# Mutating an antibody Fv against ribosomal protein bS16

The target was bS16, a protein of the bacterial small ribosomal subunit. The site lay mainly on helices and loops in its C-terminal half.

Target sequence: MVVIRLQRRGTKKTPHHRIVATDRSRSQGGRVLETLGHYDPSYNPPHFALDTSRVAHWVSEGAQISDAVEKLTKRFQHVPVASTKK

Starting Fv: VH: QVQLQESGPGLVKPSETLSLTCTVSGGSINSVYVSLGWIRQPPGKGLEWIGSIYSDRSTLYNPSLKSRVTISVDTSKNQFSLKMNSMTAADTAVYYCARLVLTSNKNSGGFAGAYAAYWGQGTLVTVSS VL: QSALTQPPSVSGAPGQRVAISCTGSSAIIGNGYGVHWYQQLPRTAPKLLIYGNSYRRSGVPDRFSGSQSGTSASLVITGLQPEDEADYFCQSFDSSLNAVVFGTGTKVTVL

A model of the two together, with the target as the first chain:
Amino acid sequence: MVVIRLQRRGTKKTPHHRIVATDRSRSQGGRVLETLGHYDPSYNPPHFALDTSRVAHWVSEGAQISDAVEKLTKRFQHVPVASTKK
Amino acid sequence: QVQLQESGPGLVKPSETLSLTCTVSGGSINSVYVSLGWIRQPPGKGLEWIGSIYSDRSTLYNPSLKSRVTISVDTSKNQFSLKMNSMTAADTAVYYCARLVLTSNKNSGGFAGAYAAYWGQGTLVTVSS
Amino acid sequence: QSALTQPPSVSGAPGQRVAISCTGSSAIIGNGYGVHWYQQLPRTAPKLLIYGNSYRRSGVPDRFSGSQSGTSASLVITGLQPEDEADYFCQSFDSSLNAVVFGTGTKVTVL
């Protein structure tokens, strides 16, 4: 029951996010297994970083990926296949 | 837990088209971190990759099969399919569907490589002559 | 013949060490995509053992290990068990053909 998702950090005025692998949780921010990256929309351009080899590890173990993380990956050109496919 | 199941006919006549479907449960088929593939194994022989389809619907096919293979996705049913034209006795094999996890290439920075983390049980397709 | 070559068979007594080689060109091994290993028990689908040269999938015993050097990769089984009798396949990505490639396969026999 591992999910790769955004975890909200910072304050209401300066929000930013970690990208985390989390175990099944009853609450937002549940048990974090690993921090995989971050997303900070307060910058122009926004800051985005993601360790894709660790994402691959969790996905091979059955992790689900949230829609938000999928969309950020597409937006910031960290799409693994798009840079190498013919 | 992600599970894959092949379905389709077990018998195909020579020159006809094989159509197989893979149903995925316990996970989405739409992720930029995976591809969906077909792999076959003739009885008593090794594994042969047929092709893969990516989240952007682009495809890579085994060059030896490319002219007669099409892979497609039905997102609404969480399914993907294999169509292989002009079947012959040499195409008799167990056909597996697979969910492949994309690998990063530390040399080039690309993600073309993949490994099959999830396999269907396989379905025997016999081409009768 | 396959672009990834493995010995057809290897054997060992229970408790022994066996090694399976996987060799190919620099377009296939040592190109940055890694080598992966699968076990296929009789009449079953393959299952992933090792990915990225050396990472064990969850649930795979630590007596299985993988490595890669140059254009060669190796799967090692220490403390061989009767249930390890199976076919083993290496797999990589051929960067010149943009194709997934499986090795020729190795039958492991436990004596």
């Amino acid at each position: 029951m591992v999910v790769i998702r955004l975890q909200r950090r910072g304050t209401k005025k300066t929000p930013h996010h970690r990208i985390v692998a989390t175990d099944r949780s009853r609450s937002q921010g549940g048990r974090v297994l690993e921090t995989l990256g971050h997303y900070d929309p307060s910058y122009n351009p926004p800051h985005f970083a993601l360790d894709t080899s660790r994402v691959a590890h969790w996905v091979s173990e059955g992790a689900q990926i949230s829609d938000a993380v999928e969309k950020l990956t597409k937006r910031f050109q960290h799409v693994p296949v798009a840079s190498t496919k013919k | 837990q992600v599970q894959l199941q092949e379905s389709g006919p077990g018998l195909v006549k020579p020159s006809e088209t094989l159509s197989l479907t893979c149903t995925v449960s316990g996970g989405s088929i739409n992720s930029v971190y995976v591809s969906l593939g077909w792999i076959r194994q003739p009885p008593g022989k090794g594994l042969e990759w047929i092709g893969s389809i990516y989240s952007d619907r682009s495809t890579l096919y085994n060059p030896s099969l490319k002219s007669r293979v099409t892979i497609s996705v039905d997102t609404s049913k969480n399914q993907f399919s294999l169509k292989m034209n002009s079947m012959t006795a040499a195409d008799t094999a167990v056909y597996y569907c697979a969910r492949l996890v994309l690998t990063s290439n530390k040399n080039s920075g690309g993600f073309a490589g993949a490994y099959a983390a999830y396999w269907g049980q396989g379905t025997l397709v016999t081409v009768s002559s | 013949q396959s672009a990834l070559t493995q010995p057809p068979s290897v054997s060992g007594a229970p408790g022994q060490r066996v090694a399976i080689s996987c060799t190919g060109s620099s377009a296939i091994i040592g190109n940055g995509y890694g080598v992966h290993w699968y076990q296929q028990l009789p009449r079953t689908a393959p299952k992933l053992l090792i990915y990225g040269n050396s990472y064990r999938r969850s649930g795979v015993p630590d007596r299985f290990s993988g490595s890669q050097s140059g254009t060669s990769a190796s799967l090692v089984i220490t403390g061989l068990q009767p249930e390890d009798e199976a076919d083993y396949f290496c797999q990589s990505f051929d960067s010149s053909l943009n194709a997934v490639v499986f090795g020729t396969g190795t039958k492991v026999t436990v004596l």

All structures and binding changes described here were predicted computationally, not observed in experiments. Residues are numbered sequentially along each chain, without an antibody numbering scheme. Each trial was built on and compared with the template, meaning the best design up to that point.

## Trial 1

Adding heavy-chain p.Val32Phe and p.Asp56Ser with light-chain p.Val35Ile was predicted to weaken binding. Heavy-chain Val32, in CDR-H1, had rested against target Thr73 and Lys74, its backbone hydrogen-bonded to Glu70. The other two positions had no stable contacts. The variant could not be placed reliably; phenylalanine may have been too bulky, but it was not tested alone.

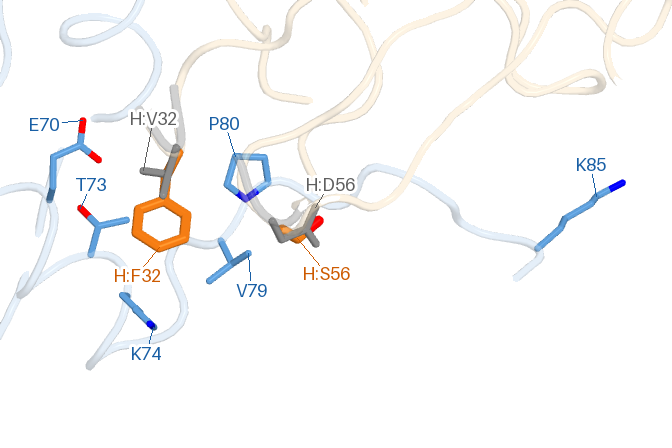
Heavy-chain p.Val32Phe and p.Asp56Ser near target Glu70, Thr73, Lys74 and Pro80, with old side chains gray, new ones orange and target residues blue. In every panel, a dashed line is a polar contact in that particular model; some don't hold up in repeat predictions, and the text doesn't count them.

## Trial 2

Heavy-chain p.Ala112Ile had essentially no effect on predicted binding. Neither side chain at this CDR-H3 position engaged the target consistently, so the added hydrophobic surface probably went unused.

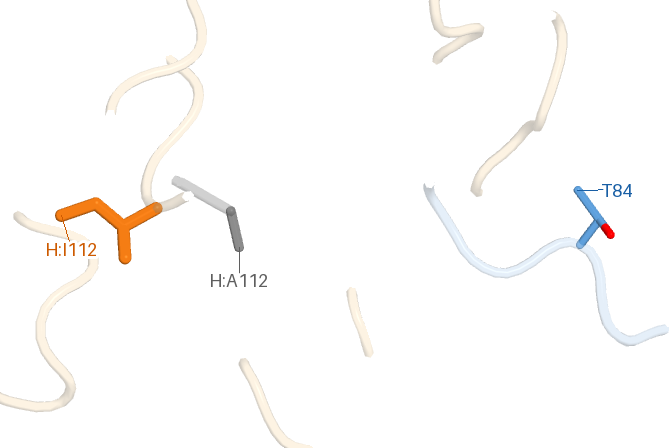
Heavy-chain p.Ala112Ile with target Thr84.

## Trial 3

For heavy-chain p.Phe111Trp, the computed binding change was negligible. The CDR-H3 phenylalanine had lain against target Thr52 and Pro80. Tryptophan kept only the Thr52 contact, and its larger ring brought no evident advantage.

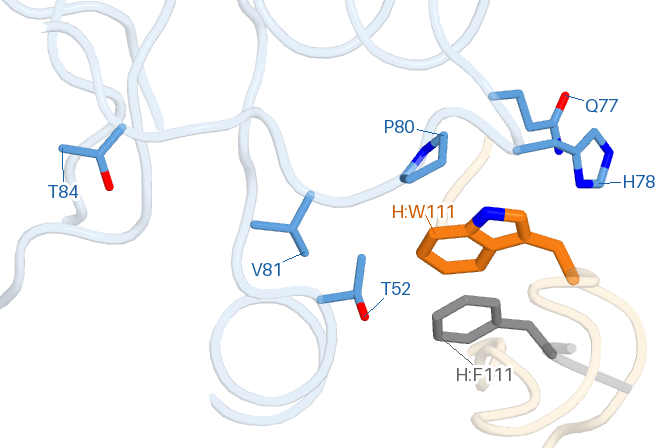
Heavy-chain p.Phe111Trp with target Thr52, His78 and Pro80.

## Trial 4

With heavy-chain p.Leu102Tyr, the Fv was expected to bind far less avidly. The CDR-H3 leucine had made a nonpolar contact with target Pro80, and no dependable complex emerged with tyrosine. A longer, rigid side chain with a polar tip may not have fitted there.

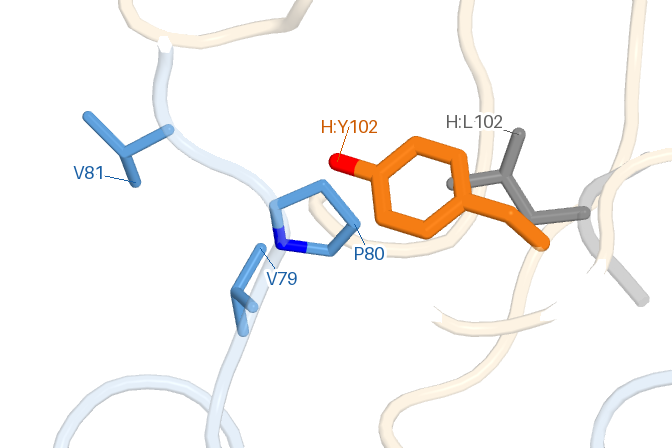
Heavy-chain p.Leu102Tyr beside target Val79, Pro80 and Val81.

## Trial 5

Against the target, the heavy-chain p.Tyr33Phe variant performed far better than the template in the predictions, and replaced it. The CDR-H1 tyrosine had contacted target Val55, Ile65 and Thr73, hydrogen-bonding to the last. Phenylalanine gave up that bond, kept the packing and also reached target Leu50 and Glu70. This largely hydrophobic pocket probably preferred a ring with no hydroxyl to bury.

Elsewhere, heavy-chain Tyr54 met target Ala82, while heavy-chain Ser58 and Tyr118 gained hydrogen bonds to the backbones of target Ala82 and Val59, respectively.

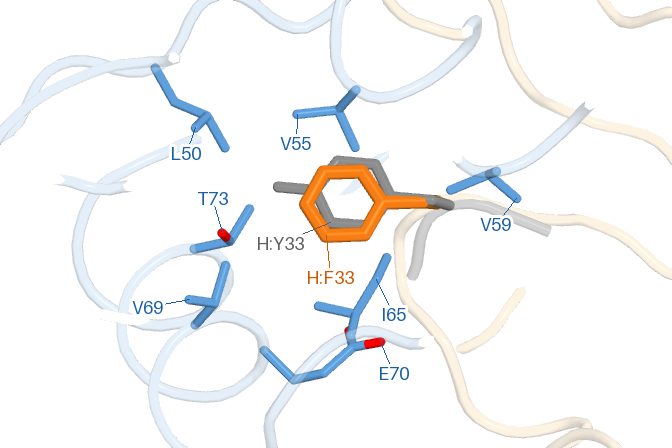
Heavy-chain p.Tyr33Phe among target Leu50, Val55, Ile65, Glu70 and Thr73.

## Trial 6

With heavy-chain p.Ser31Asp, p.Ser104Pro and p.Phe111Trp included, the Fv was predicted to fall far short of the template. The serines had hydrogen-bonded to target Glu70 and Thr52, respectively, and the phenylalanine had touched Thr52 and Pro80. The variant's placement was uncertain. Aspartate may have repelled target Glu70, or proline may have distorted CDR-H3; the tryptophan alone had been neutral on the earlier template.

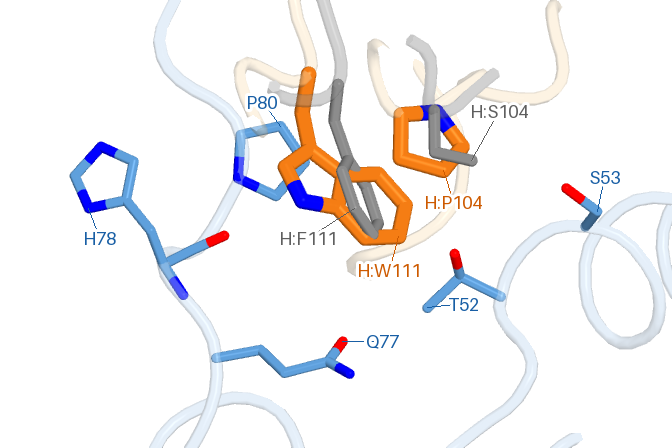
Heavy-chain p.Phe111Trp and p.Ser104Pro with target Thr52, Ser53 and Pro80.

## Trial 7

Adding heavy-chain p.Leu102Gln and p.Phe111Val with light-chain p.Tyr51Arg made modelled binding weaker. Both heavy-chain positions lost target Pro80: glutamine only grazed target Ala56, and valine held no contact. In the light-chain framework, arginine still touched target His57 but lacked tyrosine's hydrogen bond to it, and brought positive charge near target Arg54. Lost packing and repulsion could both have contributed.

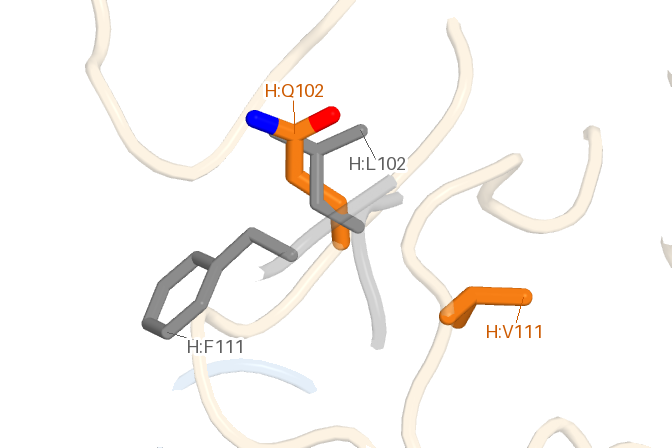
Heavy-chain p.Phe111Val and p.Leu102Gln, with the old binder superimposed on the new pose.

## Trial 8

Heavy-chain p.Tyr54Phe and p.Phe111Tyr with light-chain p.Tyr55Thr improved predicted binding, and all three entered the template. In CDR-H2, the ring at position 54 traded target Pro80 for Val81 and kept Ala82, nonpolar neighbours suited to phenylalanine. Heavy-chain Tyr111 retained the packing against target Thr52 and Pro80, although heavy-chain Ser104 lost its bond to Thr52. Light-chain position 55 had no lasting contact before or after. No single mutation could be credited.

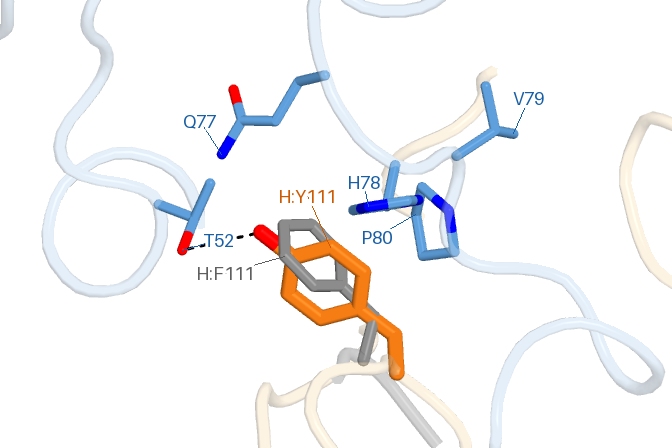
Heavy-chain p.Phe111Tyr with target Thr52, His78 and Pro80.

## Trial 9

For heavy-chain p.Thr103Leu, the predicted binding change was close to none. The CDR-H3 threonine had no regular target partner, and leucine merely brushed target Ala56. Heavy-chain Val101 reached target Val59 and heavy-chain Ser104 regained its bond to target Thr52, without net benefit.

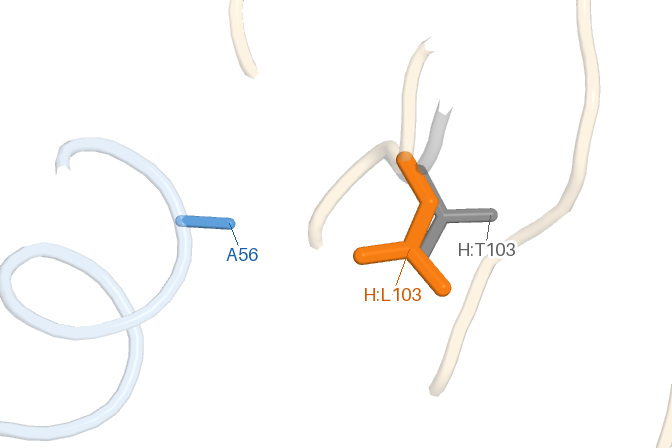
Heavy-chain p.Thr103Leu beside target Ala56.

## Trial 10

With heavy-chain p.Ser58His, p.Gly110Leu and p.Ala117Leu, the Fv was expected to bind much less avidly. Histidine bonded to the backbone of target Val81, whereas serine had bonded to Ala82. Heavy-chain Leu110 skimmed target Pro80, and heavy-chain Leu117 pressed on target Ser60, which alanine had only grazed.

The Fv shifted, perhaps to accommodate the bulk. Despite some new contacts, it lost others, including the bond from heavy-chain Gly26 to target Gln64 and the packing of heavy-chain Phe54 against target Ala82.

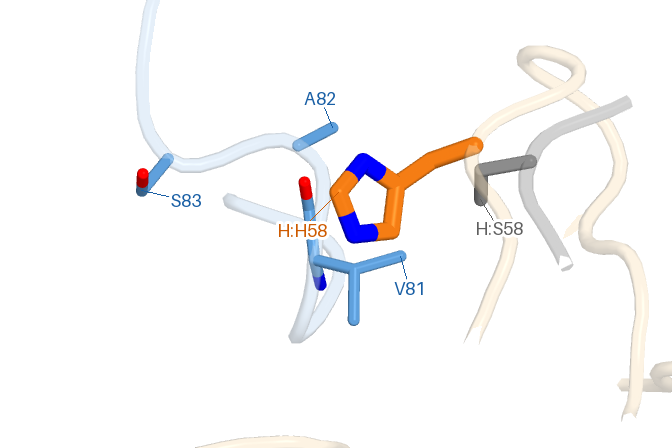
Heavy-chain p.Ser58His with target Val81, Ala82 and Ser83.

## Trial 11

The heavy-chain p.Gly110Ile variant was computed to perform on par with the template. Neither residue held a target contact from this CDR-H3 position. CDR-H2 lost its packing against target Val81 and its hydrogen bond to Ala82, and the contacts did not explain why this cost so little.

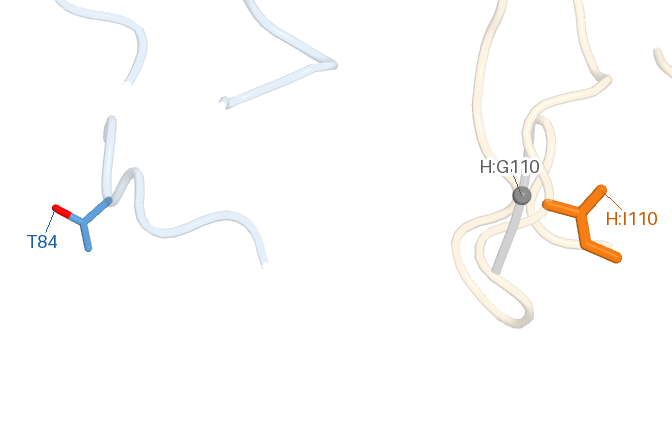
Heavy-chain p.Gly110Ile with target Thr84.

## Trial 12

When heavy-chain p.Ala112Gln and p.Tyr118Gly and light-chain p.Asn98Asp were included, the Fv was predicted to underperform the template. Heavy-chain Tyr118, in CDR-H3, had hydrogen-bonded to the backbones of target Val59 and Gly62, which glycine could not reach. That loss plausibly outweighed glutamine's new bond to the target Ala82 backbone. The CDR-L3 position remained unengaged.

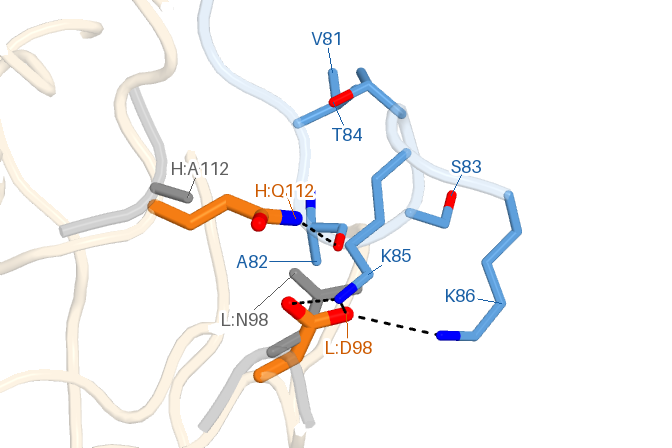
Heavy-chain p.Ala112Gln and light-chain p.Asn98Asp with target Val81 through Lys86.

## Trial 13

Adding heavy-chain p.Asp56Trp and p.Tyr118Thr with light-chain p.Tyr51Ser made predicted binding far weaker. Tryptophan lay against target Val79, whereas aspartate had touched Val81. Threonine lost the bonds to target Val59 and Gly62, and serine lost His57 and Ser60, suggesting that short hydroxyl side chains lacked tyrosine's reach. The Fv moved, and a new salt bridge from light-chain Arg57 to target Glu61 did not compensate.

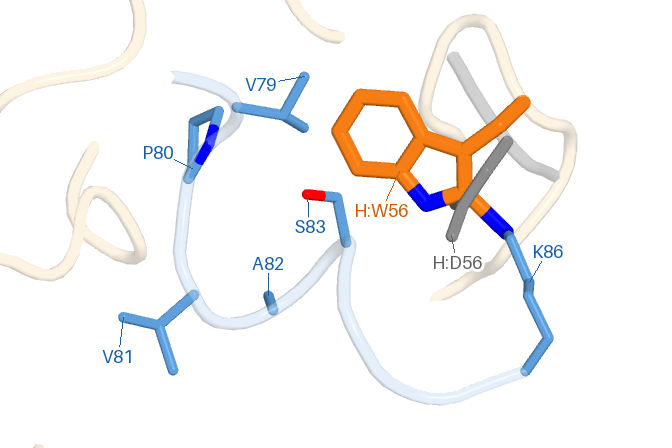
Heavy-chain p.Asp56Trp with target Val79, Pro80 and Val81.

## Trial 14

Heavy-chain p.Tyr115Trp left modelled binding about the same. Both side chains can donate a hydrogen bond, and the bond from this CDR-H3 position to target Ser60 survived. Extra packing against target Ala56 brought no clear gain.

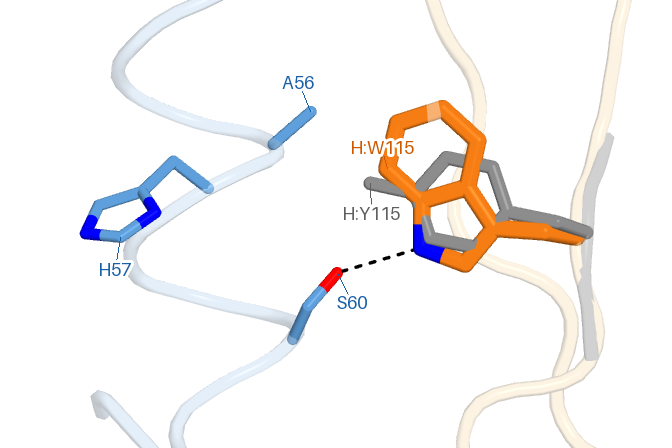
Heavy-chain p.Tyr115Trp beside target Ala56, His57 and Ser60.

## Trial 15

For heavy-chain p.Ser108Ile and p.Tyr118Ile with light-chain p.Ser58Asp, the computed change was a large decrease in binding. Heavy-chain position 108 lost a glancing contact with target Lys85, and position 118 again lost its bonds to the target backbone. The CDR-L2 aspartate kept serine's backbone bond to target Glu61 but put two negative charges close together. Repulsion may have compounded the loss of tyrosine.

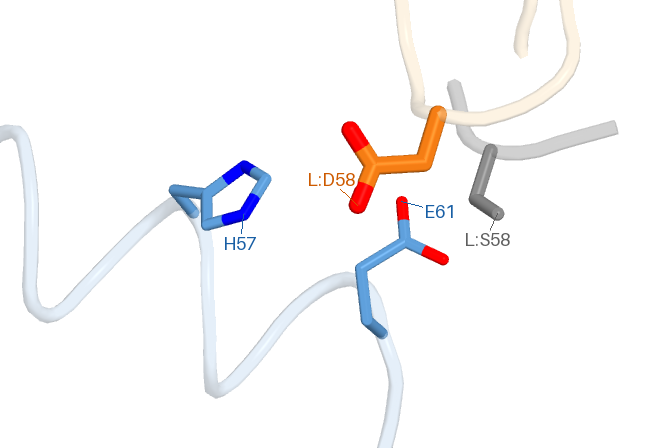
Light-chain p.Ser58Asp with target His57 and Glu61.

## Trial 16

With light-chain p.Arg57Leu, the Fv was expected to bind much as before. The CDR-L2 arginine had hydrogen-bonded to the backbone of target Ser60. Leucine leaned against that residue instead, and light-chain Ser58 gained a bond to target Glu61, possibly balancing the exchange.

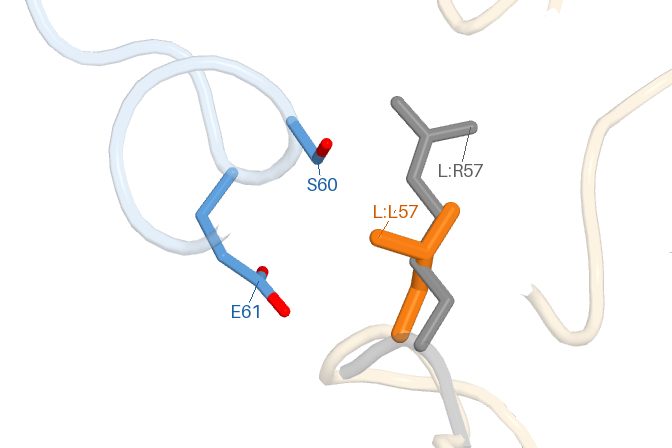
Light-chain p.Arg57Leu beside target Ser60 and Glu61.

## Trial 17

Retried on the current template, heavy-chain p.Ala112Ile performed on par with it in the predictions. Alanine had no stable contact, and isoleucine only just reached target Val81, which heavy-chain Phe54 no longer touched. The position appeared peripheral.

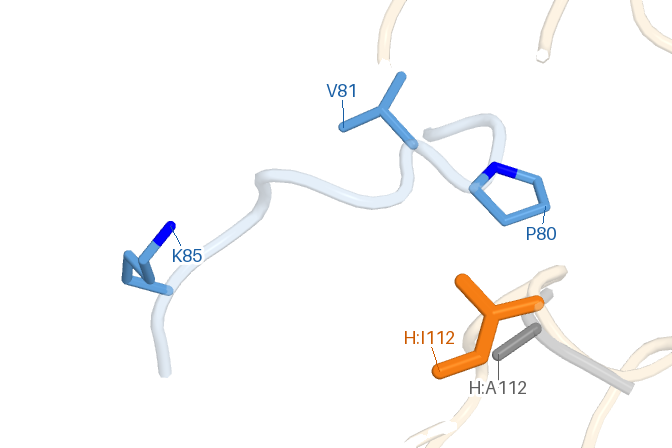
Heavy-chain p.Ala112Ile with target Pro80, Val81 and Lys85.

## Final design

The best design was the template from trial 8, predicted to bind far better than the starting Fv. It carried heavy-chain p.Tyr33Phe, p.Tyr54Phe and p.Phe111Tyr, plus light-chain p.Tyr55Thr.

Final sequence: VH: QVQLQESGPGLVKPSETLSLTCTVSGGSINSVFVSLGWIRQPPGKGLEWIGSIFSDRSTLYNPSLKSRVTISVDTSKNQFSLKMNSMTAADTAVYYCARLVLTSNKNSGGYAGAYAAYWGQGTLVTVSS VL: QSALTQPPSVSGAPGQRVAISCTGSSAIIGNGYGVHWYQQLPRTAPKLLIYGNSTRRSGVPDRFSGSQSGTSASLVITGLQPEDEADYFCQSFDSSLNAVVFGTGTKVTVL

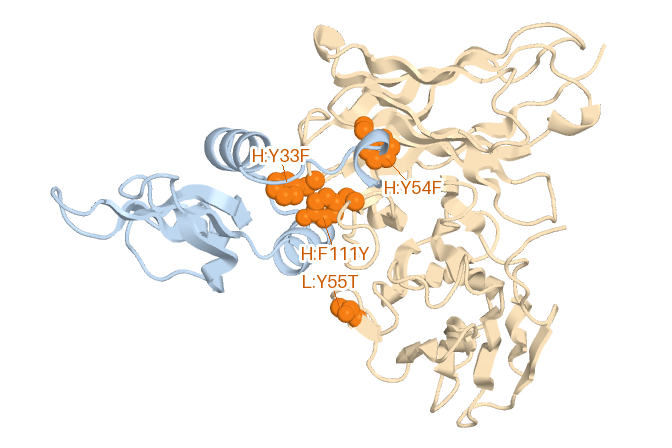
The final complex, with the target pale blue, the Fv pale orange and mutated side chains as orange spheres.

## What the predictions favored

The clearest preference was for phenylalanine over tyrosine at heavy-chain position 33, against target Leu50, Val55 and Ile65. Around target Pro80 to Ala82, the favored heavy chain had leucine at 102 and aromatic rings at 54 and 111, with some freedom in the choice of ring at 111.

Along target His57 to Gly62, the predictions favored long hydrogen-bonding side chains: heavy-chain Tyr118, tyrosine or tryptophan at heavy-chain 115, and light-chain Tyr51. Every variant lacking that Tyr118 or Tyr51 fared worse, although each carried other mutations too.

The predictions argued against tyrosine at heavy-chain 102. Less certainly, since the evidence came from combined mutations, they disfavored bulk at heavy-chain 32, acidic residues near target Glu61 or Glu70, and positive charge near target Arg54. Larger hydrophobic residues at heavy-chain 103, 110 and 112 offered no predicted gain.